# An antibody Fv at the tryptophan site of a NUDIX domain

A tryptophan, set in a strand near a tyrosine and bordered by proline-bearing loops, marked the site examined here. The target was a NUDIX domain-containing protein from Methanonatronarchaeia, possibly a single domain of it, and the binder was an antibody Fv. All structures and binding effects described here were predicted by a model, and none should be taken as an experimental finding.

Target sequence: MAKYTIIVCYRDNEFLLVYNPERGWEFPGGKIKENETPQKAAQREFKEETAYRPRSLKIIEKDREKSIFKAELGERTKQKSEYPIAFFRKLPENLSFPQKEYKKIIEKTKQRSKQNP

Starting Fv: VH: DVQLQESGPSLVKPSQTLSLTCSVTGDSIASGRWSWIRKFPGNRLEYMGFVNFNGSTGYNPSLKSRISITRDTSKNQYYLDLNSVTTEDTATYYCANGSMKYWGQGTLVTVSA VL: DIVLTQSPATLSVTPGNSVSLSCRASQSVLNLLHWYQQKSHESPRLLIKYATTLESGIPSRFSGSGSGTDFTLSINSVETEDFGMYFCQQLFGNISTFGGGTKLEIK

The two are predicted to dock like this:
């Protein structure tokens, strides 16, 4: 059972990142609560951090530590977002984690999306 | 509340290594990002670099060959080492947390023969 | 390097009047811009985060506006305790940078 969820949300050809004030730019996501499915956690964390609902939420990868979802940007909620957000065609500077990790995740959303039946 | 306190020498000779300690209370340095900043005479602030929760670092390119930021999570302290100092490194040195809300008091370090 | 240019360098004001301080970035920093006050012999105090958000415990006479490259810190009805240095900081680049500061002095 994965401990964390990560959401790669696209608007057209741009992906959404959130700015964590304690470290930098990162994908939306967070811990999965007890008795919560990874899909519910992804919807909850995305809404809390970005003030948007995800649309077409699809699991791309799942392991012991994390579940990675792909989504499209959905409706804006009336909730205030927890973090600053922005959309990027290319990875920004000031990333929370090593750049290669982001590149791997982005690549997975392209390969899996094209190959899924 | 988070408190940060700088400590170390106030006088360093040219060519030596400037070494400072930031002691943190009220939060764990095993989470978030922890920064060093300095203020030169004439009120110019320079962000020097950080150490992250996972031990990774980021350094100002102007200092990259001379700077090292390390930590000891068991003591809840992180450190600045600046090698090969010159008189141009005379400044007040601050440590600060990731959100940049909490700063230490600052410590003036003078580099003089 | 993202350069932040603050103007004016010095601003003299009679208490009770309102002022605006400018910070301009050499490229867009989105809304990732903070404002600080620093009084003599003190550490910087965070006033405004993310261009417009008042930090907890800061008087409501302080406000921030702008996005992208042009930012303003406003002080409505300046009080004698407000004099000192004011700095802006961008957090968009890989390494943060600060503006050169504006000195606010009581006339």
């Amino acid at each position: 059972m994965a401990k964390y969820t990560i959401i790669v949300c696209y608007r057209d050809n741009e992906f959404l990142l959130v700015y964590n004030p304690e470290r930098g730019w990162e994908f939306p996501g967070g811990k999965i609560k007890e008795n919560e499915t990874p899909q519910k956690a992804a919807q909850r964390e995305f809404k809390e951090e970005t003030a948007y609902r995800p649309r077409s939420l699809k699991i791309i990868e799942k392991d012991r530590e994390k579940s990675i979802f792909k989504a499209e940007l959905g409706e804006r909620t009336k909730q205030k977002s927890e973090y600053p957000i922005a959309f990027f065609r290319k990875l920004p500077e000031n990333l929370s984690f090593p750049q290669k990790e982001y590149k791997k995740i982005i690549e997975k959303t392209k390969q899996r999306s094209k190959q899924n039946p | 509340d988070v408190q940060l306190q700088e400590s170390g020498p106030s006088l360093v000779k040219p060519s030596q290594t400037l070494s400072l300690t930031c002691s943190v209370t009220g939060d764990s340095i095993a989470s978030g990002r922890w920064s060093w900043i300095r203020k030169f005479p004439g009120n110019r602030l320079e962000y020097m670099g950080f150490v992250n929760f996972n031990g990774s670092t980021g350094y100002n390119p102007s200092l990259k060959s001379r700077i090292s930021i390390t930590r000891d999570t068991s003591k809840n302290q992180y450190y600045l080492d600046l090698n090969s100092v010159t008189t141009e490194d005379t400044a007040t040195y601050y440590c600060a947390n990731g959100s940049m809300k909490y700063w230490g008091q600052g410590t003036l370090v003078t580099v003089s023969a | 390097d993202i350069v932040l240019t603050q103007s004016p360098a010095t601003l003299s004001v009679t208490p009770g009047n309102s002022v605006s301080l400018s910070c301009r970035a050499s490229q867009s920093v989105l809304n990732l811009l903070h404002w600080y006050q620093q009084k003599s012999h003190e550490s910087p105090r965070l006033l405004i985060k993310y261009a417009t958000t008042l930090e907890s415990g800061i008087p409501s006479r302080f406000s921030g506006s702008g996005s992208g490259t042009d930012f303003t810190l406003s002080i409505n009805s300046v009080e004698t305790e407000d004099f000192g240095m004011y700095f802006c900081q961008q957090l968009f680049g890989n390494i943060s940078t600060f503006g050169g500061g504006t000195k606010l002095e009581i006339k």

Residues were numbered sequentially along each chain, not by an antibody convention. Binder residues carry the prefix VH or VL, and all others belong to the target. In each round, a script made substitutions in the running best, which at first was the starting Fv.

## CDR-H1 at Glu22 and Arg23

Round 1 combined VH G32D and VH R33P. VH Gly32 had only grazed Glu22. VH Arg33 had paired backbone to backbone with Glu22, lain against Arg23, and hydrogen-bonded to both the Arg23 backbone and target Asn94. On the matter of this pair, predicted binding suffered severely, and the starting Fv was kept. The model could not place the variant with confidence. Proline lacks both a backbone NH and the reach of arginine, and the aspartate may have been repelled by Glu22, but the two effects could not be separated.

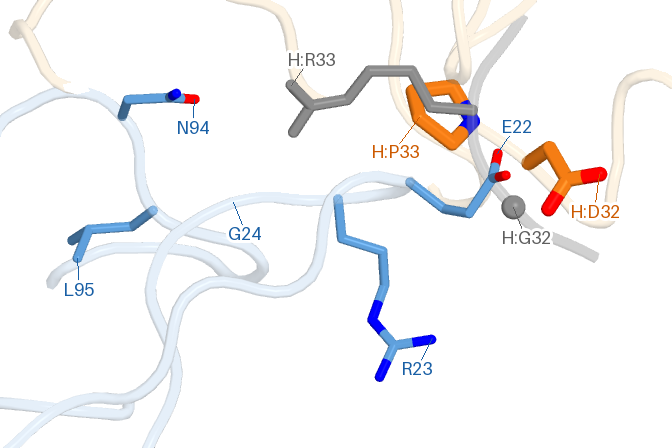
VH R33P and VH G32D are shown near target Glu22, Arg23 and Asn94, with old side chains in gray, new ones in orange and target residues in blue. The close-ups each come from a single predicted structure, whose polar contacts are dashed; the description keeps to bonds found in a majority of the models.

Round 2 made VH R33D alone, exchanging the same arginine that had linked Glu22, Arg23 and target Asn94. The variant was scored against the running best, and its predicted binding was judged far worse. Again no reliable pose emerged, and the arginine stayed. Aspartate retains the backbone NH, so the side chain itself appeared to matter: a short acid could hardly replace a long hydrogen-bond donor, least of all beside a glutamate.

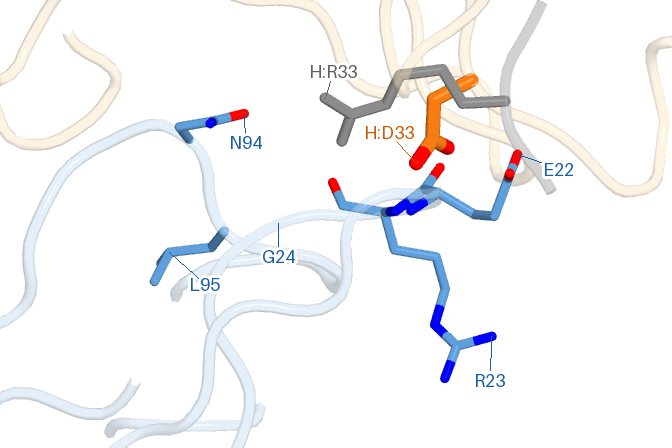
VH R33D is shown with target Glu22, Arg23, Asn94 and Leu95.

## The VL loops at Tyr19 and Glu93

Round 3 paired VH G32T with VL Y50G. The glycine had brushed Glu22, while VL Tyr50 had rested against Tyr19 and Pro84. When binding to the target was modelled, the result was a large loss relative to the running best, and neither substitution was retained. VH Thr32 leaned on Glu22 and VH Asn52 gained a hydrogen bond to the Arg23 backbone, but VL Gly50 made no lasting contact. The backbone hydrogen bonds from VL Leu91 to target Asn94 and from VL Asn94 to Glu93 also disappeared. Removing the ring plausibly unseated VL, although the threonine may have contributed.

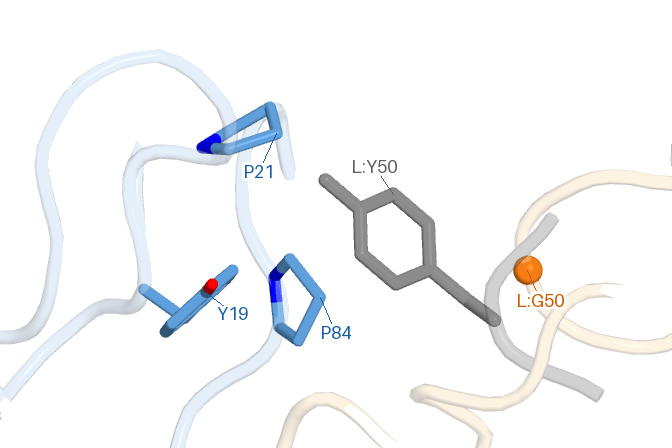
VL Y50G is shown with target Tyr19, Pro21 and Pro84.

Round 4 introduced VL Y50M and VL F92Y. The tyrosine had covered Tyr19 and Pro84, and the phenylalanine had lightly touched Trp25, Glu93 and target Asn94. By the model's reckoning, the variant was a weaker binder than the running best and was set aside. VL Met50 reached Tyr19, Pro21 and Pro84, VL Tyr92 skimmed Trp25, Phe88 and target Asn94, and the VL Leu91 backbone gained a hydrogen bond to Tyr19. These contacts did not explain the loss. A flexible thioether may have matched the target's rings less well than a flat aromatic group, but neither substitution was tested alone.

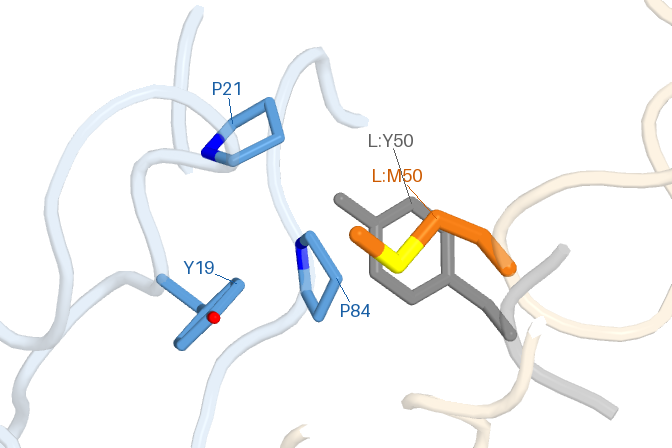
VL Y50M is shown with target Tyr19, Pro21 and Pro84.

Round 5 made VL N94D, at an asparagine that had lain against Glu93 and formed a backbone hydrogen bond with it. Compared with the running best, this substitution was predicted to reduce affinity sharply, and it was dropped. No dependable pose was obtained. Because aspartate is almost the same shape as asparagine, the likely cause was its negative charge, placed directly beside the Glu93 carboxylate.

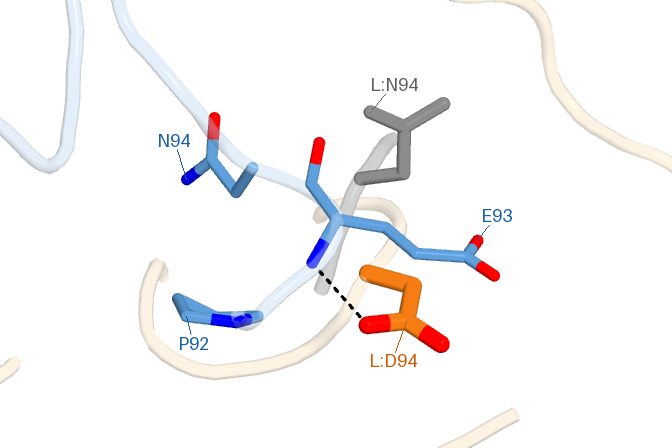
VL N94D is shown with target Pro92, Glu93 and Asn94.

Round 6 made VL L91S. The leucine had engaged the target through a backbone hydrogen bond to target Asn94. All told, the variant was predicted to bind more strongly, and it became the running best. VL Ser91 kept that bond and added another to Tyr19, while the backbone bond between VL Asn94 and Glu93 was lost. A small hydroxyl group probably suited the polar tip of Tyr19 better than a branched hydrocarbon, which could offer it no side-chain partner.

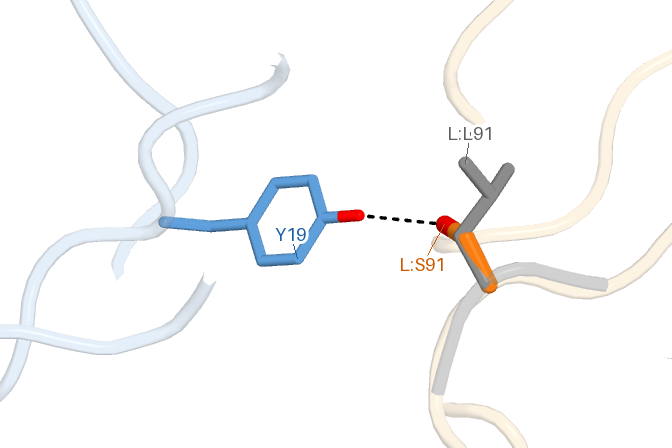
VL L91S is shown with target Tyr19.

## From the rim to CDR-H3

Round 7 made VL A51G in CDR-L2, where the alanine had had no persistent contact with the target. As to this substitution, predicted binding was essentially unaffected, and the alanine was kept. The glycine likewise stayed clear of the target, so the missing methyl group had presumably contributed little to recognition.

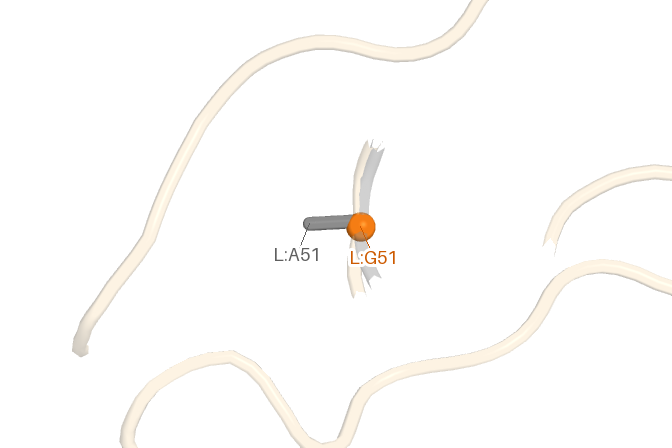
VL A51G is shown, with no target residue close enough to be drawn.

Round 8 made VH A30T in CDR-H1, at another alanine without a steady partner on the target. Scored against the running best, the variant was judged equivalent in predicted binding and was not carried forward. The threonine found no partner either. Elsewhere, the VH Ser99 backbone gained a hydrogen bond to Glu22, which brought no evident benefit.

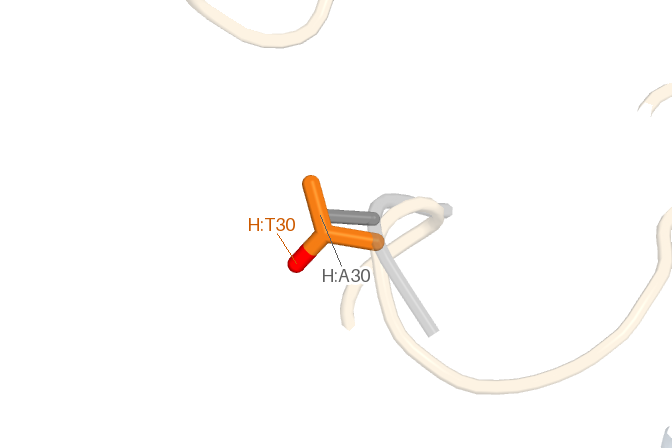
VH A30T is shown, with no target residue near enough to appear.

Round 9 made VH S99T in CDR-H3. The serine had sat against Pro21, paired backbone to backbone with it, and hydrogen-bonded to Glu22. Binding to the target was again modelled, and the result was a heavy loss relative to the running best, so the serine remained. VH Thr99 still touched Pro21, but its hydrogen bonds to Pro21 and Glu22 were gone. Threonine keeps the hydroxyl, which suggested that its extra methyl group crowded a close fit or altered the conformation of the loop.

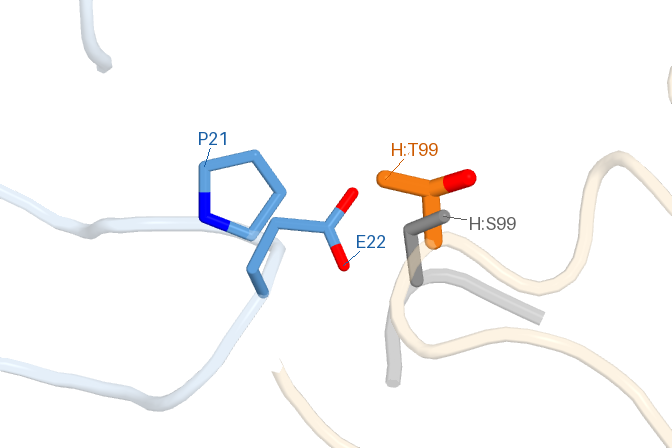
VH S99T is shown with target Pro21 and Glu22.

Round 10 combined VH G98K and VL N94K. The glycine had made a backbone hydrogen bond to Glu22, and the asparagine had rested on Glu93. In the model's estimation, the variant was a weaker binder than the running best, and both lysines were discarded. VH Lys98 lost the Glu22 bond but hydrogen-bonded to Tyr19 and lay along Glu22 and Arg23. VL Lys94 stayed against Glu93, and the VL Ser91 backbone gained a bond to Tyr19. Neither lysine formed a salt bridge with its neighboring glutamate. The cost of confining a charge, perhaps near Arg23, may have gone unpaid, though the loss could not be assigned to either position.

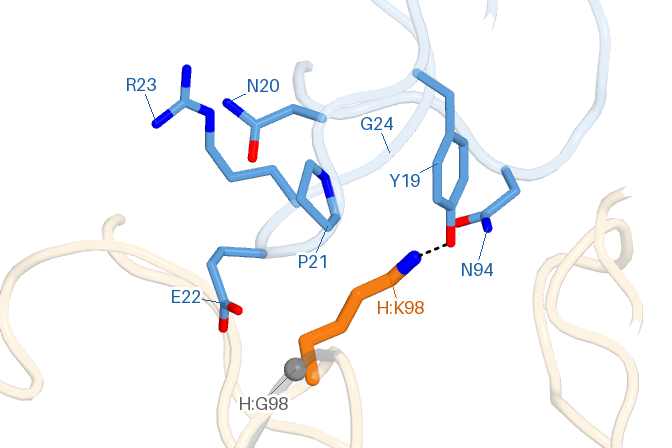
VH G98K is shown with target Tyr19, Pro21, Glu22, Arg23 and Asn94.

## Around Pro84, Asn94 and Phe97

Round 11 brought together VH G58A and VL Y50F. The glycine had made no steady target contact, and the tyrosine had lain over Tyr19 and Pro84. Compared with the running best, the pair was predicted to enhance affinity, and both substitutions were carried forward. VH Ala58 remained out of contact, while VL Phe50 met Tyr19, Pro21 and Pro84. Methionine had reached the same residues in round 4, so a ring without a polar hydroxyl may have been what this patch preferred. An indirect contribution from the alanine, such as stiffening CDR-H2, could not be excluded.

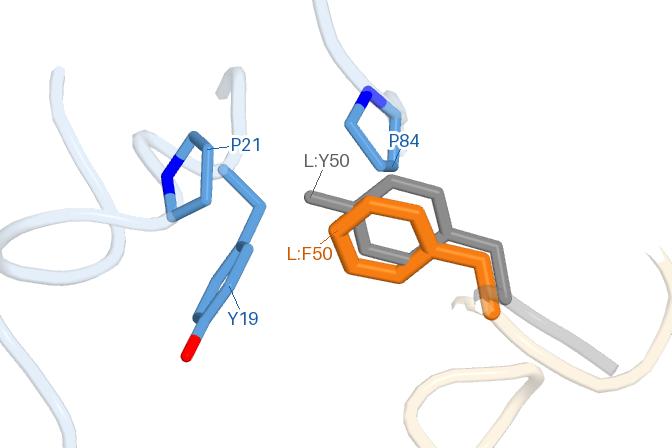
VL Y50F is shown with target Tyr19, Pro21 and Pro84.

Round 12 made VL N94L, at the asparagine that still leaned on Glu93. All told, the variant was expected to bind the target more strongly, and it became the running best. VL Leu94 nestled against both Glu93 and target Asn94, and the adjacent VL Gly93 gained a backbone hydrogen bond to target Asn94. Even polar residues have carbon stems, and leucine probably covered these without bringing a charge of its own. That reading was consistent with the aspartate and lysine variants.

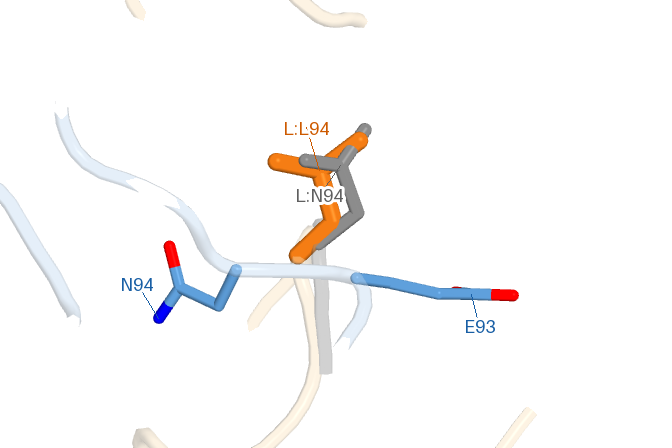
VL N94L is shown with target Glu93 and Asn94.

Round 13 paired VH F53M with VL F92Y. VH Phe53 had pressed against Arg23 and Phe97, and VL Phe92 had by then settled against Trp25. On the matter of these substitutions, predicted binding was about unchanged, and both phenylalanines were kept. VH Met53 preserved the contacts with Arg23 and Phe97, whereas VL Tyr92 only grazed Trp25, Phe88 and target Asn94. Unless the effects offset each other, both positions had some latitude, which pointed tentatively to the methionine as the cause of the loss in round 4.

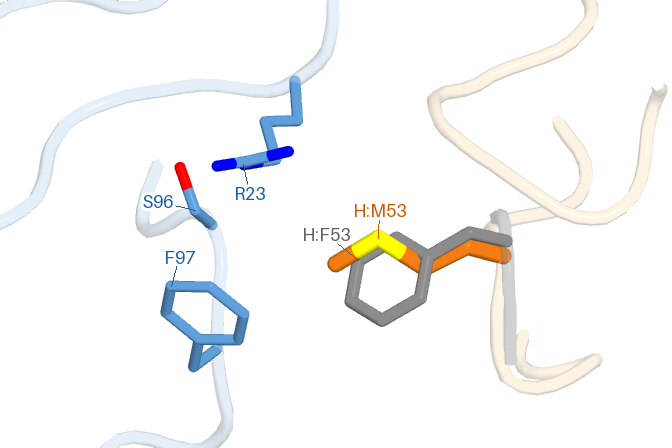
VH F53M is shown with target Arg23, Ser96 and Phe97.

Round 14 made VH G98Y, at a glycine that in this design only brushed Pro21 and Glu22. The variant was scored against the running best, and its predicted binding was judged equivalent, so the glycine stayed. VH Tyr98 lay against Glu22 and Arg23 and hydrogen-bonded to target Asn94, and VH Asn97 gained a bond to Glu22. However, VH Ser99 lost its backbone pairing with Pro21, and the gains and loss seemed to cancel. Bulk alone was therefore an unlikely explanation for the lysine result in round 10.

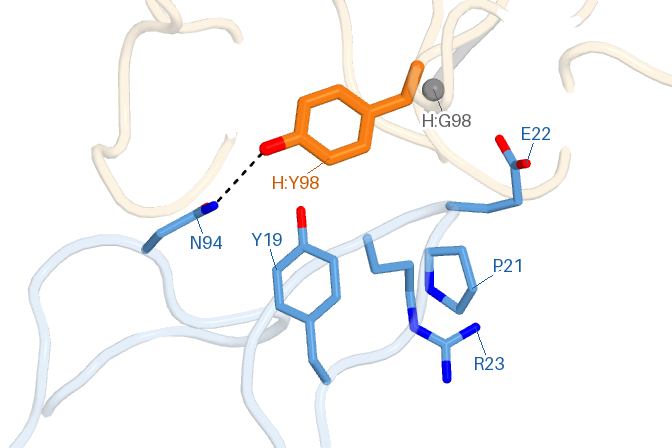
VH G98Y is shown with target Tyr19, Pro21, Glu22, Arg23 and Asn94.

Round 15 made VL T53I in CDR-L2, where the threonine had had no stable target contact. When binding was modelled, the result was parity with the running best, and the substitution was not adopted. The isoleucine also stayed off the target, apparently with no surface to bury against. A hydrogen bond from VH Asn97 to Glu22 appeared again, without a clear effect.

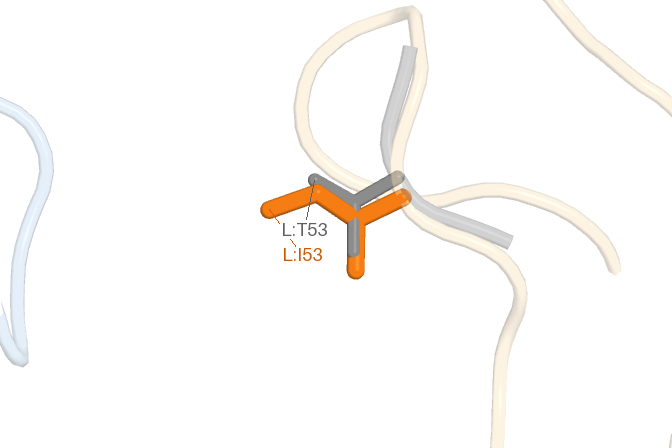
VL T53I is shown, with no target residue within drawing range.

## The assembled interface

The best design overall was that of round 12, carrying VH G58A, VL Y50F, VL L91S and VL N94L. It was predicted to bind far better than the starting Fv, and its interface was modelled with confidence.

Final Fv: VH: DVQLQESGPSLVKPSQTLSLTCSVTGDSIASGRWSWIRKFPGNRLEYMGFVNFNGSTAYNPSLKSRISITRDTSKNQYYLDLNSVTTEDTATYYCANGSMKYWGQGTLVTVSA VL: DIVLTQSPATLSVTPGNSVSLSCRASQSVLNLLHWYQQKSHESPRLLIKFATTLESGIPSRFSGSGSGTDFTLSINSVETEDFGMYFCQQSFGLISTFGGGTKLEIK

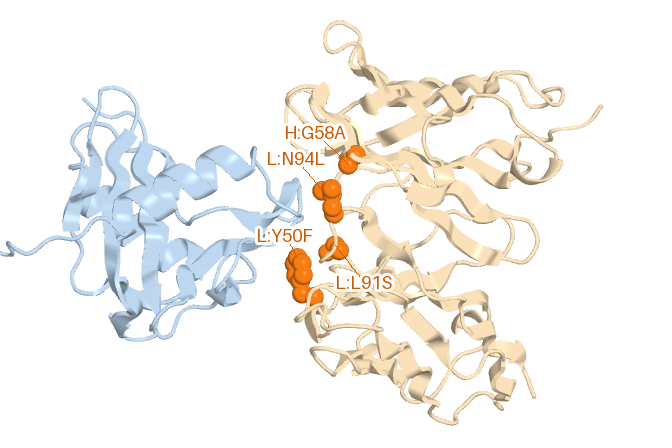
The whole final complex is shown with the target in pale blue, the binder in pale orange and the side chains that differ from the start as orange spheres.

The predictions favored precise polar partners along Pro21, Glu22 and Arg23. Arginine at VH 33 linked Glu22 and Arg23 to target Asn94 and Leu95, and a small, unbranched serine at VH 99 hydrogen-bonded to Pro21 and Glu22. A second serine, at VL 91, joined Tyr19 to target Asn94, which also bonded to the VL Gly93 backbone.

Around these bonds, the predictions favored nonpolar cover: an aromatic ring, apparently best as phenylalanine, at VL 50 over Tyr19 and Pro84, and leucine at VL 94 against Glu93 and target Asn94. Phenylalanine or methionine served at VH 53 against Arg23 and Phe97. Trp25 was covered by VL Phe92 and by VL Leu30 and Leu32, although those leucines were never varied.

The predictions weighed most clearly against aspartate at VH 33 or VL 94, each beside a target glutamate, and against threonine at VH 99. On the less certain evidence of paired substitutions, they also disfavored losing the VL 50 ring and adding lysines merely because glutamates lay nearby. Substitutions made alone at positions off the target surface were predicted to offer little.